The target is a tail fiber assembly protein, or possibly one domain of it: MLDEPKHIQLSDEQIIEQNKSYKTALHNEANEKIAILQDIIDLGMQESDEEAQLKAWKKYRILLTRVDASDINAKFPDKPG

The starting antibody Fv, numbered sequentially along each chain, is: VH: EVQLVESGGGLVQPGGSLRLSCAASGFDIDDYKMHWVRQAPGKGLEWVASINLFLLYTSYADSVKGRFTISADTSKNTAYLQMNSLRAEDTAVYYCARGPEAYSVSRGDYPGFDYWGQGTLVTVSS VL: DIQMTQSPSSLSASVGDRVTITCRASQSINNDLAWYQQKPGKAPKLLIYSASNLQSGVPSRFSGSRSGTDFTLTISSLQPEDFATYYCQQDFRGYTFGQGTKVEIK

Predicted complex (target, then binder):
Amino acid sequence: MLDEPKHIQLSDEQIIEQNKSYKTALHNEANEKIAILQDIIDLGMQESDEEAQLKAWKKYRILLTRVDASDINAKFPDKPG
Amino acid sequence: EVQLVESGGGLVQPGGSLRLSCAASGFDIDDYKMHWVRQAPGKGLEWVASINLFLLYTSYADSVKGRFTISADTSKNTAYLQMNSLRAEDTAVYYCARGPEAYSVSRGDYPGFDYWGQGTLVTVSS
Amino acid sequence: DIQMTQSPSSLSASVGDRVTITCRASQSINNDLAWYQQKPGKAPKLLIYSASNLQSGVPSRFSGSRSGTDFTLTISSLQPEDFATYYCQQDFRGYTFGQGTKVEIK
């Protein structure tokens, strides 16, 4: 949530740096989610749709690699959930 | 030809439940984000919920979180809005709309809500 | 949350007039703004996406532009079929519609 516009808007360089950090963080999160879901499947401990969730997180991780974080027009994929 | 047809609207008492359907044709709902947008009588448009089936993503407006659930059945090419704990302020025409391709990672390929259904009226009244 | 403030709330105009509608975002939203037209009893129709791109099948008298967080829909020569309500919508983060601008015949 943003407050009233009394402060300096982000420069293109600041937006790009935020996007690079964000892309790295999202990739790490995807790796962790995939690892847990794979463990569940490997051990037969499914309680719900974990196989579908794993597939969605793998698709998401692939789409993350296609995000050009140096492009201010970058659009991050919807996070599975 | 792309078409969206909403159904399931009607009169319901406060606290009641209703399920809306959005039957899609001319495209695969797996490939596009799908949205519900409502419009109270004489009022403006309010986004309600979105689903990205490709990525298993859903999102909701704060006004409906915990009460409404968006879902879909790809075998019927149909999206749904389950509405529980209905309130008078939920009275509106509910539209279903198609958004951008579900896997887009570029804002240049993000063409807004390009197809809408005719709407279905939900009236929440004693 | 990103708020979209649309102005004016209504206006009266004659056929042939140049009409301008403004939408202001509460923060930077890049070019992630769409414009819709809605006639009574009908669903909205997409006119403009990404601030300035004309949707296929929309007459060229409609145009969109951006200056910072201010976005403008322009109808260069108003036609009888253009009397409607117009909404802006941001799609940068979530989705927020403006309150609408009703364009009426003078």

The structures and binding effects described here, however plausible, are computed predictions and have not been measured.

## Step 1: Valine in CDR-H3

We begin with heavy-chain V105I. The valine rests against target R66, V67 and P77. Adding V105I to the binder should make binding much weaker. The variant has no reliable pose, so we cannot read its contacts. Isoleucine is only one carbon larger, which suggests a close fit here. We keep the starting sequence as the working design.

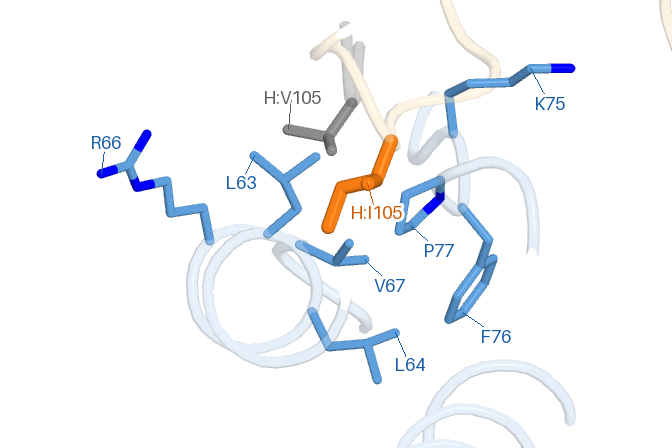
Heavy-chain V105I is overlaid on the earlier pose near target R66, V67 and P77, with the old side chain gray, the new one orange and the target's residues blue. Dashes in these pictures mark polar contacts in a single prediction; only those that persist from model to model count as bonds in the text.

## Step 2: Tyrosine in CDR-H3

Heavy-chain Y110K replaces a ring that lies against target K75. Honestly, the Y110K mutant looks like a big step backward in the prediction. Again, no trustworthy pose emerges. A ring is a good partner for a lysine side chain, and exchanging it for another positive charge probably trades packing for repulsion. Y110 stays.

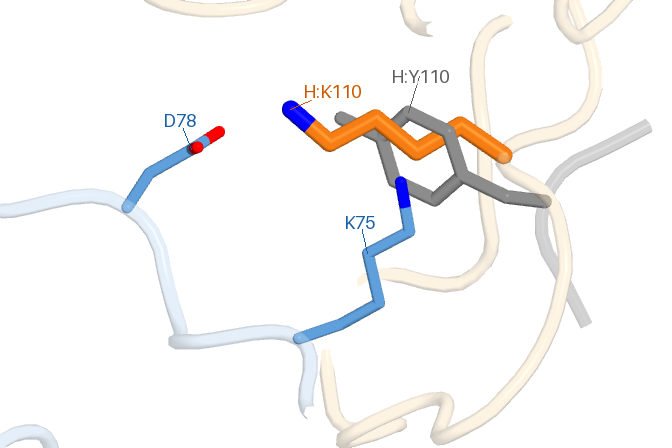
Heavy-chain Y110K is shown with target K75 and D78.

## Step 3: Two asparagines in CDR-L1

Next is light-chain N30R+N31I. N30 only grazes target I72, and N31 has no consistent contact. N30R+N31I is expected to improve binding. R30 hydrogen-bonds to the backbone of target I72, while I31 brushes target N73. Arginine's reach and isoleucine's nonpolar surface may help engage this target loop, though we cannot divide the credit. Both enter the working design.

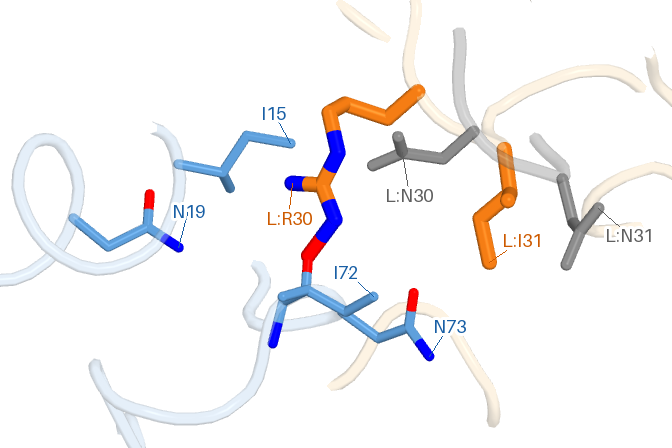
Light-chain N30R+N31I is shown with target I15, N19, I72 and N73.

## Step 4: Arginine in CDR-H3

Heavy-chain R107S shortens a well-connected residue. The arginine packs against target N73 and K75 and hydrogen-bonds to the backbone at N73 and A74, with its charge close to that of K75. The short version for R107S: likely better binding.

Serine still touches target N73 and hydrogen-bonds to target D71. Light-chain I31 settles against N73 too, while heavy-chain V105 loses a backbone hydrogen bond to target K75. Relief of charge repulsion plausibly outweighs the lost contacts. We carry S107 forward.

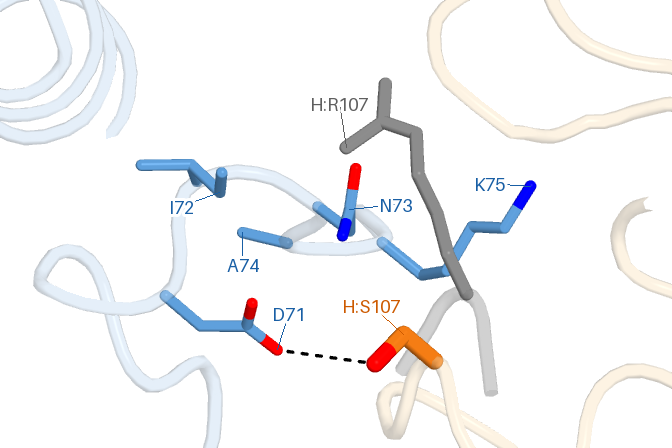
Heavy-chain R107S is shown beside the target stretch from D71 to K75.

## Step 5: Tyrosines in CDR-H2 and CDR-H3

In heavy-chain Y57F+Y103I, the original tyrosines touch target D78 and L63, respectively. Built from the working design, this variant is predicted to be neither stronger nor weaker. Both replacements keep those partners, and heavy-chain L56 picks up target Q53. Unless opposing effects cancel, neither the hydroxyl at 57 nor the ring at 103 is essential. We leave the working design alone.

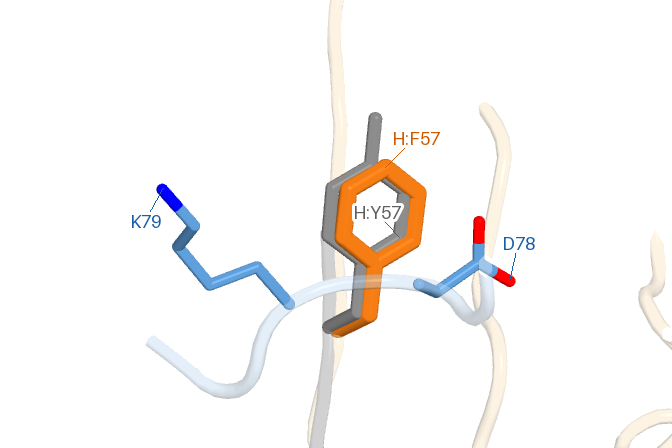
Heavy-chain Y57F is shown with target D78 and K79.

## Step 6: Positions 56 and 110

Now consider heavy-chain L56F+Y110N. L56 sits on the target helix at A52 and A56, with a backbone hydrogen bond to target G81, and Y110 lies along target K75. Following L56F+Y110N, the binder is predicted to bind far more weakly.

F56 keeps the backbone bond but moves onto target D49 and Q53, and N110 hardly reaches K75. Light-chain R30 gains a hydrogen bond to target N19, while heavy-chain N52 stops packing against target D78. A poor fit over the alanines, loss of the ring beside K75, or both could be responsible. Neither substitution is kept.

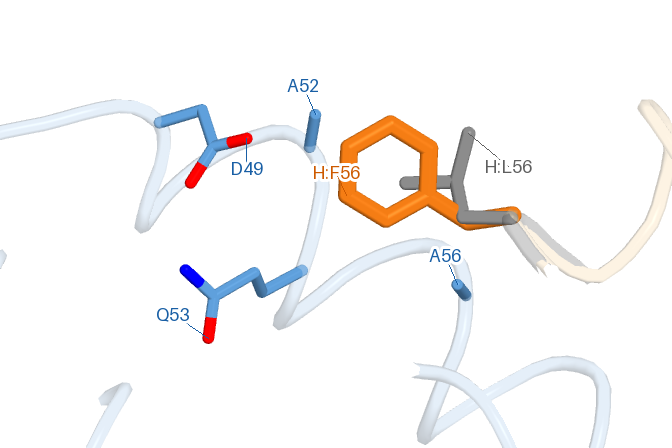
Heavy-chain L56F is shown with target D49, A52, Q53 and A56.

## Step 7: Neighbors in CDR-L1

Light-chain I31H+D32E changes an isoleucine touching target N73 and an aspartate salt-bridged to target K75. Adding I31H+D32E should make binding weaker. Yet H31 still meets N73, and E32 retains the salt bridge while also packing against K75. The contacts do not explain the loss. We keep I31 and D32.

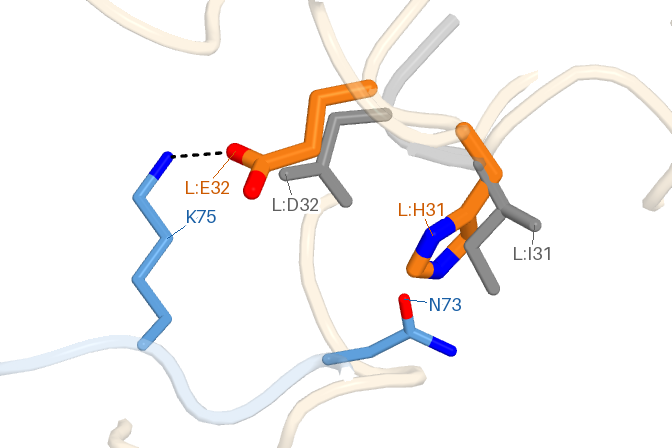
Light-chain I31H+D32E is shown with target N73 and K75.

## Step 8: Positions 30 and 31

Light-chain R30N+I31N restores the starting asparagines, now alongside heavy-chain S107. In this background R30 lightly touches target I72, N73 and A74, and I31 packs against N73. The R30N+I31N mutant looks like a step backward in the prediction.

N30 hydrogen-bonds to the backbone of target I72, N31 hydrogen-bonds to target N73, and light-chain D91 gains a salt bridge to target K75. The result agrees with step 3, but these contacts do not account for it, perhaps because polar groups must shed water to pair. R30 and I31 remain.

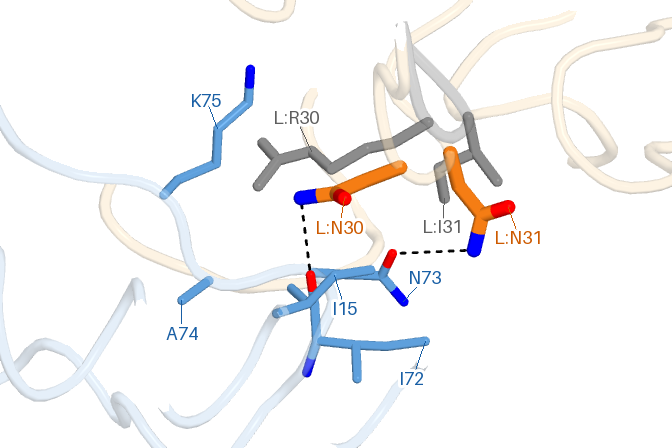
Light-chain R30N+I31N is shown with target I15 and residues I72 to K75.

## Step 9: Methionine in CDR-H1

Heavy-chain M34I alters a residue with no regular target contact. M34I is expected to leave binding about as it is. Isoleucine makes no steady contact either, so this is probably a tolerated hydrophobic exchange within the antibody. We retain M34.

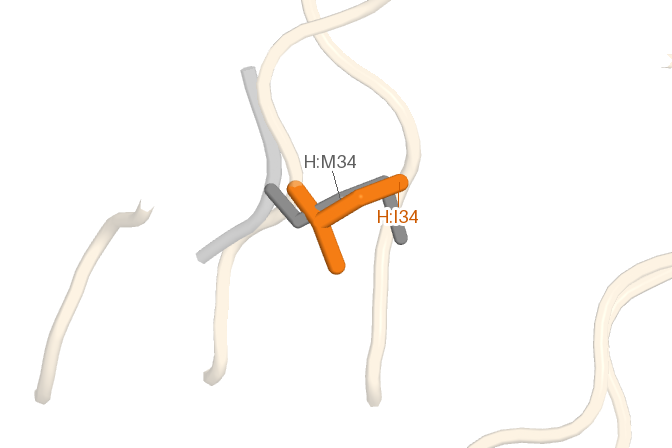
Heavy-chain M34I is shown with no target residue close enough to draw.

## Step 10: Tyrosine in CDR-H2

Heavy-chain Y57D puts an acid in place of the ring touching target D78. The short version for Y57D: likely worse binding. D57 still touches D78, bringing two negative charges together. Heavy-chain N52 also loses its packing there, and heavy-chain S107 loses its hydrogen bond to target D71. Repulsion is the simplest explanation, and we discard the substitution.

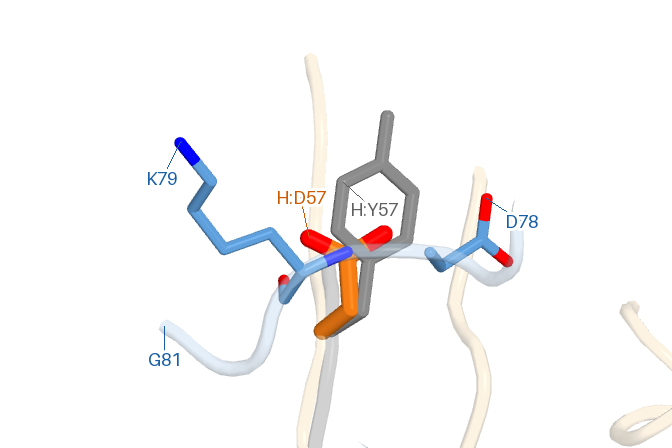
Heavy-chain Y57D is shown with target D78, K79 and G81.

## Step 11: Two hydroxyls in CDR-H3

Heavy-chain Y103F+Y110F removes the hydroxyls from rings lying against target L63 and K75, respectively. Compared with the working design, this variant is modelled as the weaker binder. Both rings keep their partners, and light-chain D91 gains a salt bridge to K75, so the contacts offer no clear cause. Since position 103 accepts isoleucine in step 5, I suspect the hydroxyl at 110, but neither change is isolated. Both tyrosines stay.

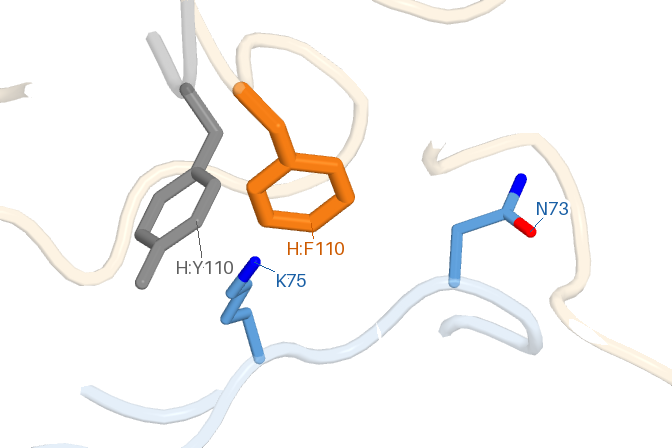
Heavy-chain Y110F is shown with target N73 and K75.

## Step 12: Positions 57 and 30

This step combines heavy-chain Y57V + light-chain R30P. The tyrosine touches target D78, and the arginine skims target I72, N73 and A74. Following this pair, the binder is expected to bind much more weakly.

V57 contacts target D78 and P80, while P30 barely reaches target I72 and N73. Heavy-chain L56 loses its backbone bond to target G81, and heavy-chain N52 its packing on D78. Branched valine may disturb CDR-H2, or proline may constrain CDR-L1. We take neither forward.

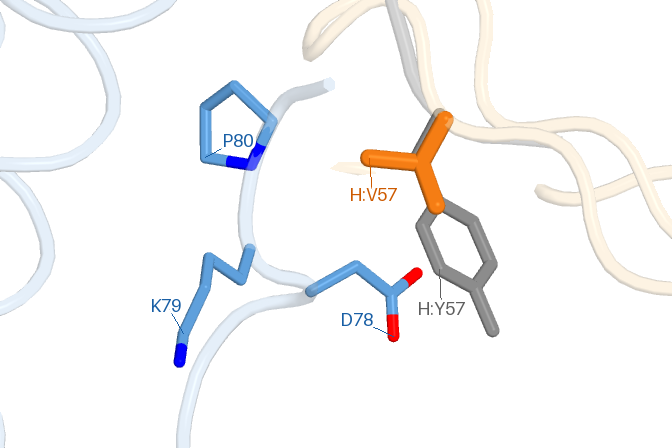
Heavy-chain Y57V is shown with target D78, K79 and P80.

## Step 13: Positions 105 and 107

Heavy-chain V105W+S107W replaces the valine against target R66, V67 and P77, and the serine beside target D71 and N73. Adding V105W+S107W should make binding far weaker.

W105 leaves target R66 and V67 and spreads across target L63 and K75 through D78. W107 packs against D71 and N73, retaining a hydrogen bond to D71. The broader contact may reflect bulk displaced from a snug site, consistent with step 1, though either tryptophan could contribute. The working design is unchanged.

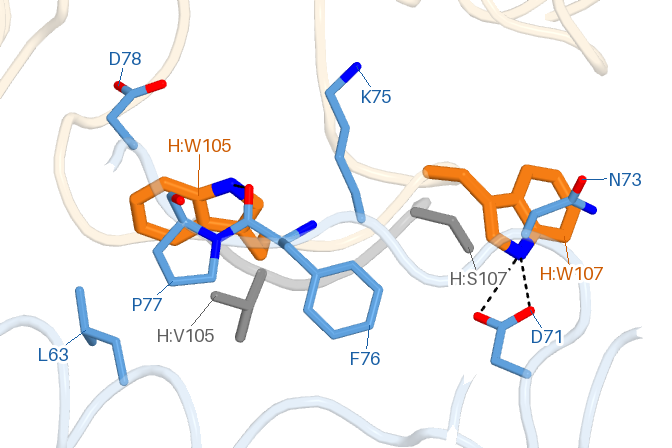
Heavy-chain V105W+S107W is shown with target L63, D71, N73 and K75 to D78.

## Step 14: Phenylalanine in CDR-H2

Heavy-chain F54D replaces a residue that packs against target K59 and hydrogen-bonds to it through the backbone. Honestly, F54D looks like a predicted step backward. D54 forms a salt bridge with K59, but the backbone bond disappears. Heavy-chain L55 loses target P77 and S107 loses its bond to target D71, although L56 gains target Q53. An exposed ion pair probably cannot repay the loss of aromatic packing. F54 stays.

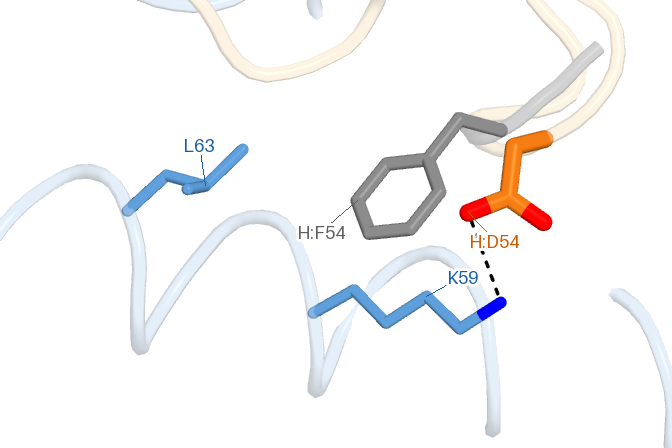
Heavy-chain F54D is shown with target K59 and L63.

## Step 15: Positions 55 and 32

Here we have heavy-chain L55V + light-chain D32A. L55 nestles among target K59, Y60, L63, P77 and D78, while D32 pairs with target K75. The combination is expected to weaken binding.

V55 reaches only Y60 and D78, and A32 has no stable contact. Heavy-chain F54 gains target L63 and heavy-chain D109 a backbone hydrogen bond to K75, apparently without compensating. Reduced packing and the missing salt bridge are both plausible costs. We keep neither substitution.

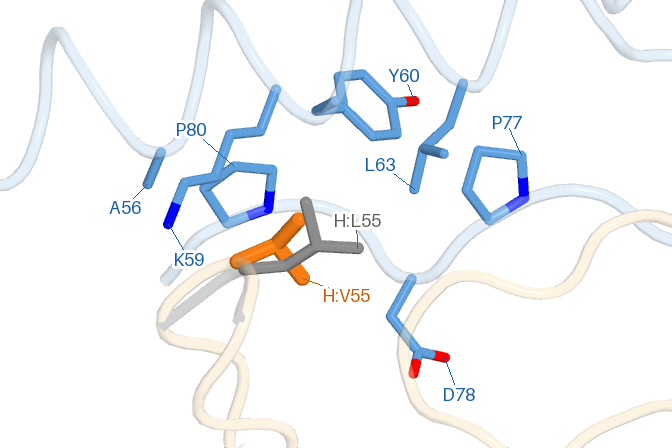
Heavy-chain L55V is shown with target K59, Y60, L63, P77 and D78.

## Step 16: Positions 33 and 57

Heavy-chain K33R+Y57A changes two residues touching target D78, the lysine also forming a salt bridge to it. The short version for K33R+Y57A: likely better binding.

R33 maintains the bridge, and A57 still touches D78. Heavy-chain T58 gains a backbone hydrogen bond to target G81, and heavy-chain F54 reaches target L63. Arginine may hold the carboxylate better, or alanine may let the target's tail approach more closely. We cannot separate these effects, and both substitutions join the working design.

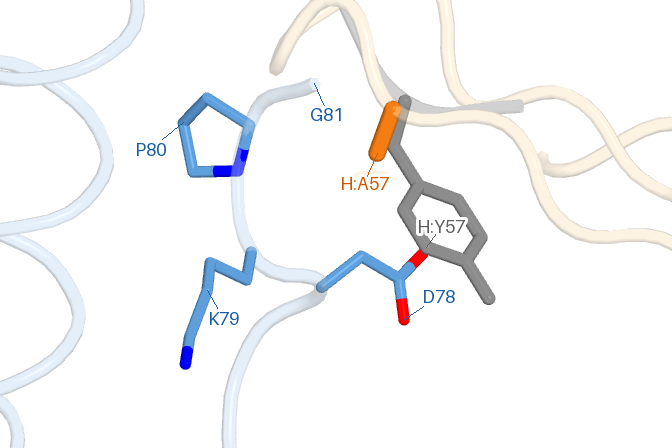
Heavy-chain Y57A is shown with target D78, K79, P80 and G81.

## Step 17: Leucine in CDR-H2

Heavy-chain L55E introduces a charge where leucine contacts target K59, Y60, L63, P77 and D78. Built on the working design, this variant is predicted to be the weaker binder. Like valine earlier, glutamate retains only Y60 and D78, and it also brings its charge near D78. Heavy-chain T58 gains a hydrogen bond to the backbone of target G81, but lost hydrophobic packing and repulsion probably dominate. L55 remains.

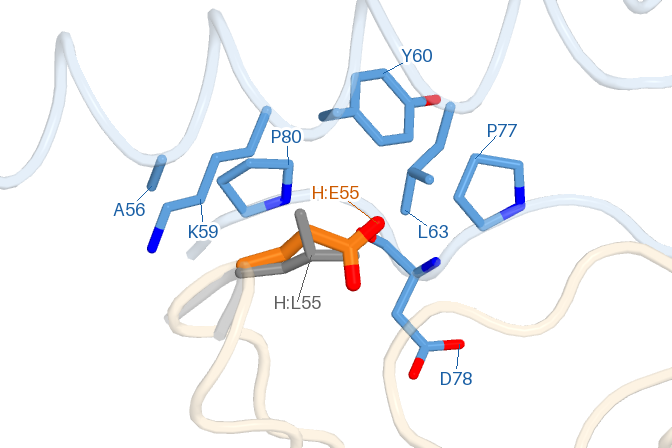
Heavy-chain L55E is shown with target K59, Y60, L63, P77 and D78.

## Step 18: Isoleucine in CDR-L1

Light-chain I31S shrinks the side chain resting on target N73. Following I31S, the binder should bind about as strongly as before. Serine only grazes N73, and light-chain R30 loses its hydrogen bond to the backbone of target I72. Neither contact seems critical here. This hints that R30 matters more than I31 in step 3, by some means other than that bond alone. We retain I31.

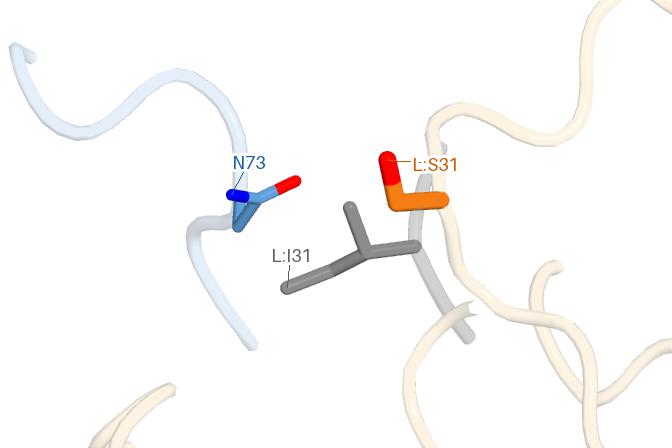
Light-chain I31S is shown with target N73.

## What the target wants

The best design comes from step 16 and carries heavy-chain K33R+Y57A+R107S and light-chain N30R+N31I. Its interface is confidently modelled, and it is predicted to bind much better than the start: VH: EVQLVESGGGLVQPGGSLRLSCAASGFDIDDYRMHWVRQAPGKGLEWVASINLFLLATSYADSVKGRFTISADTSKNTAYLQMNSLRAEDTAVYYCARGPEAYSVSSGDYPGFDYWGQGTLVTVSS VL: DIQMTQSPSSLSASVGDRVTITCRASQSIRIDLAWYQQKPGKAPKLLIYSASNLQSGVPSRFSGSRSGTDFTLTISSLQPEDFATYYCQQDFRGYTFGQGTKVEIK

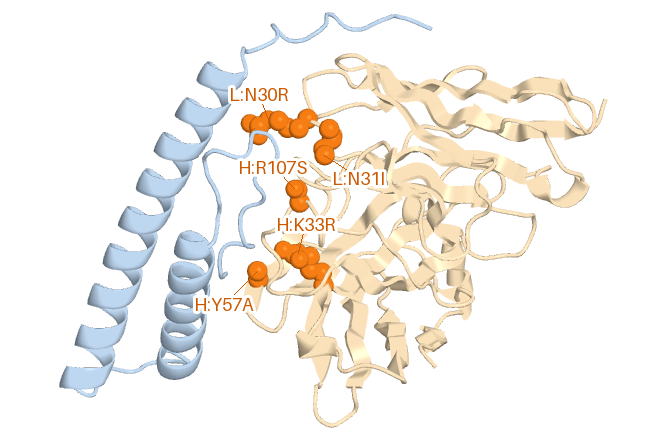
The final complex is shown with the target pale blue, the binder pale orange and the side chains that differ from the start as orange spheres.

Along the target's helical face, the predictions favor well-fitted nonpolar side chains: heavy-chain F54 against target K59 and L63, L55 between the helix and target P77, L56 over target A52 and A56, and V105 against target R66, V67 and P77. Acids at 54 or 55 and extra bulk at 105 are disfavored. Heavy-chain 103 appears able to cover target L63 with either tyrosine or isoleucine.

Around target D78, they favor a positive residue at heavy-chain 33, with N52 supplying a hydrogen bond. Arginine at 33 works together with alanine at 57, where aspartate is best avoided. Heavy-chain L56 and T58 hold target G81 through the backbone.

Around target K75, they favor heavy-chain Y110, light-chain D32 and serine at heavy-chain 107, with positive charge kept away from 107 and 110. Light-chain R30 beside target I72 is worth retaining, while light-chain 31 accepts isoleucine or serine. Overall, the predictions favor close fit and the avoidance of like charges, and an extra hydrogen bond or salt bridge is no guarantee of improvement.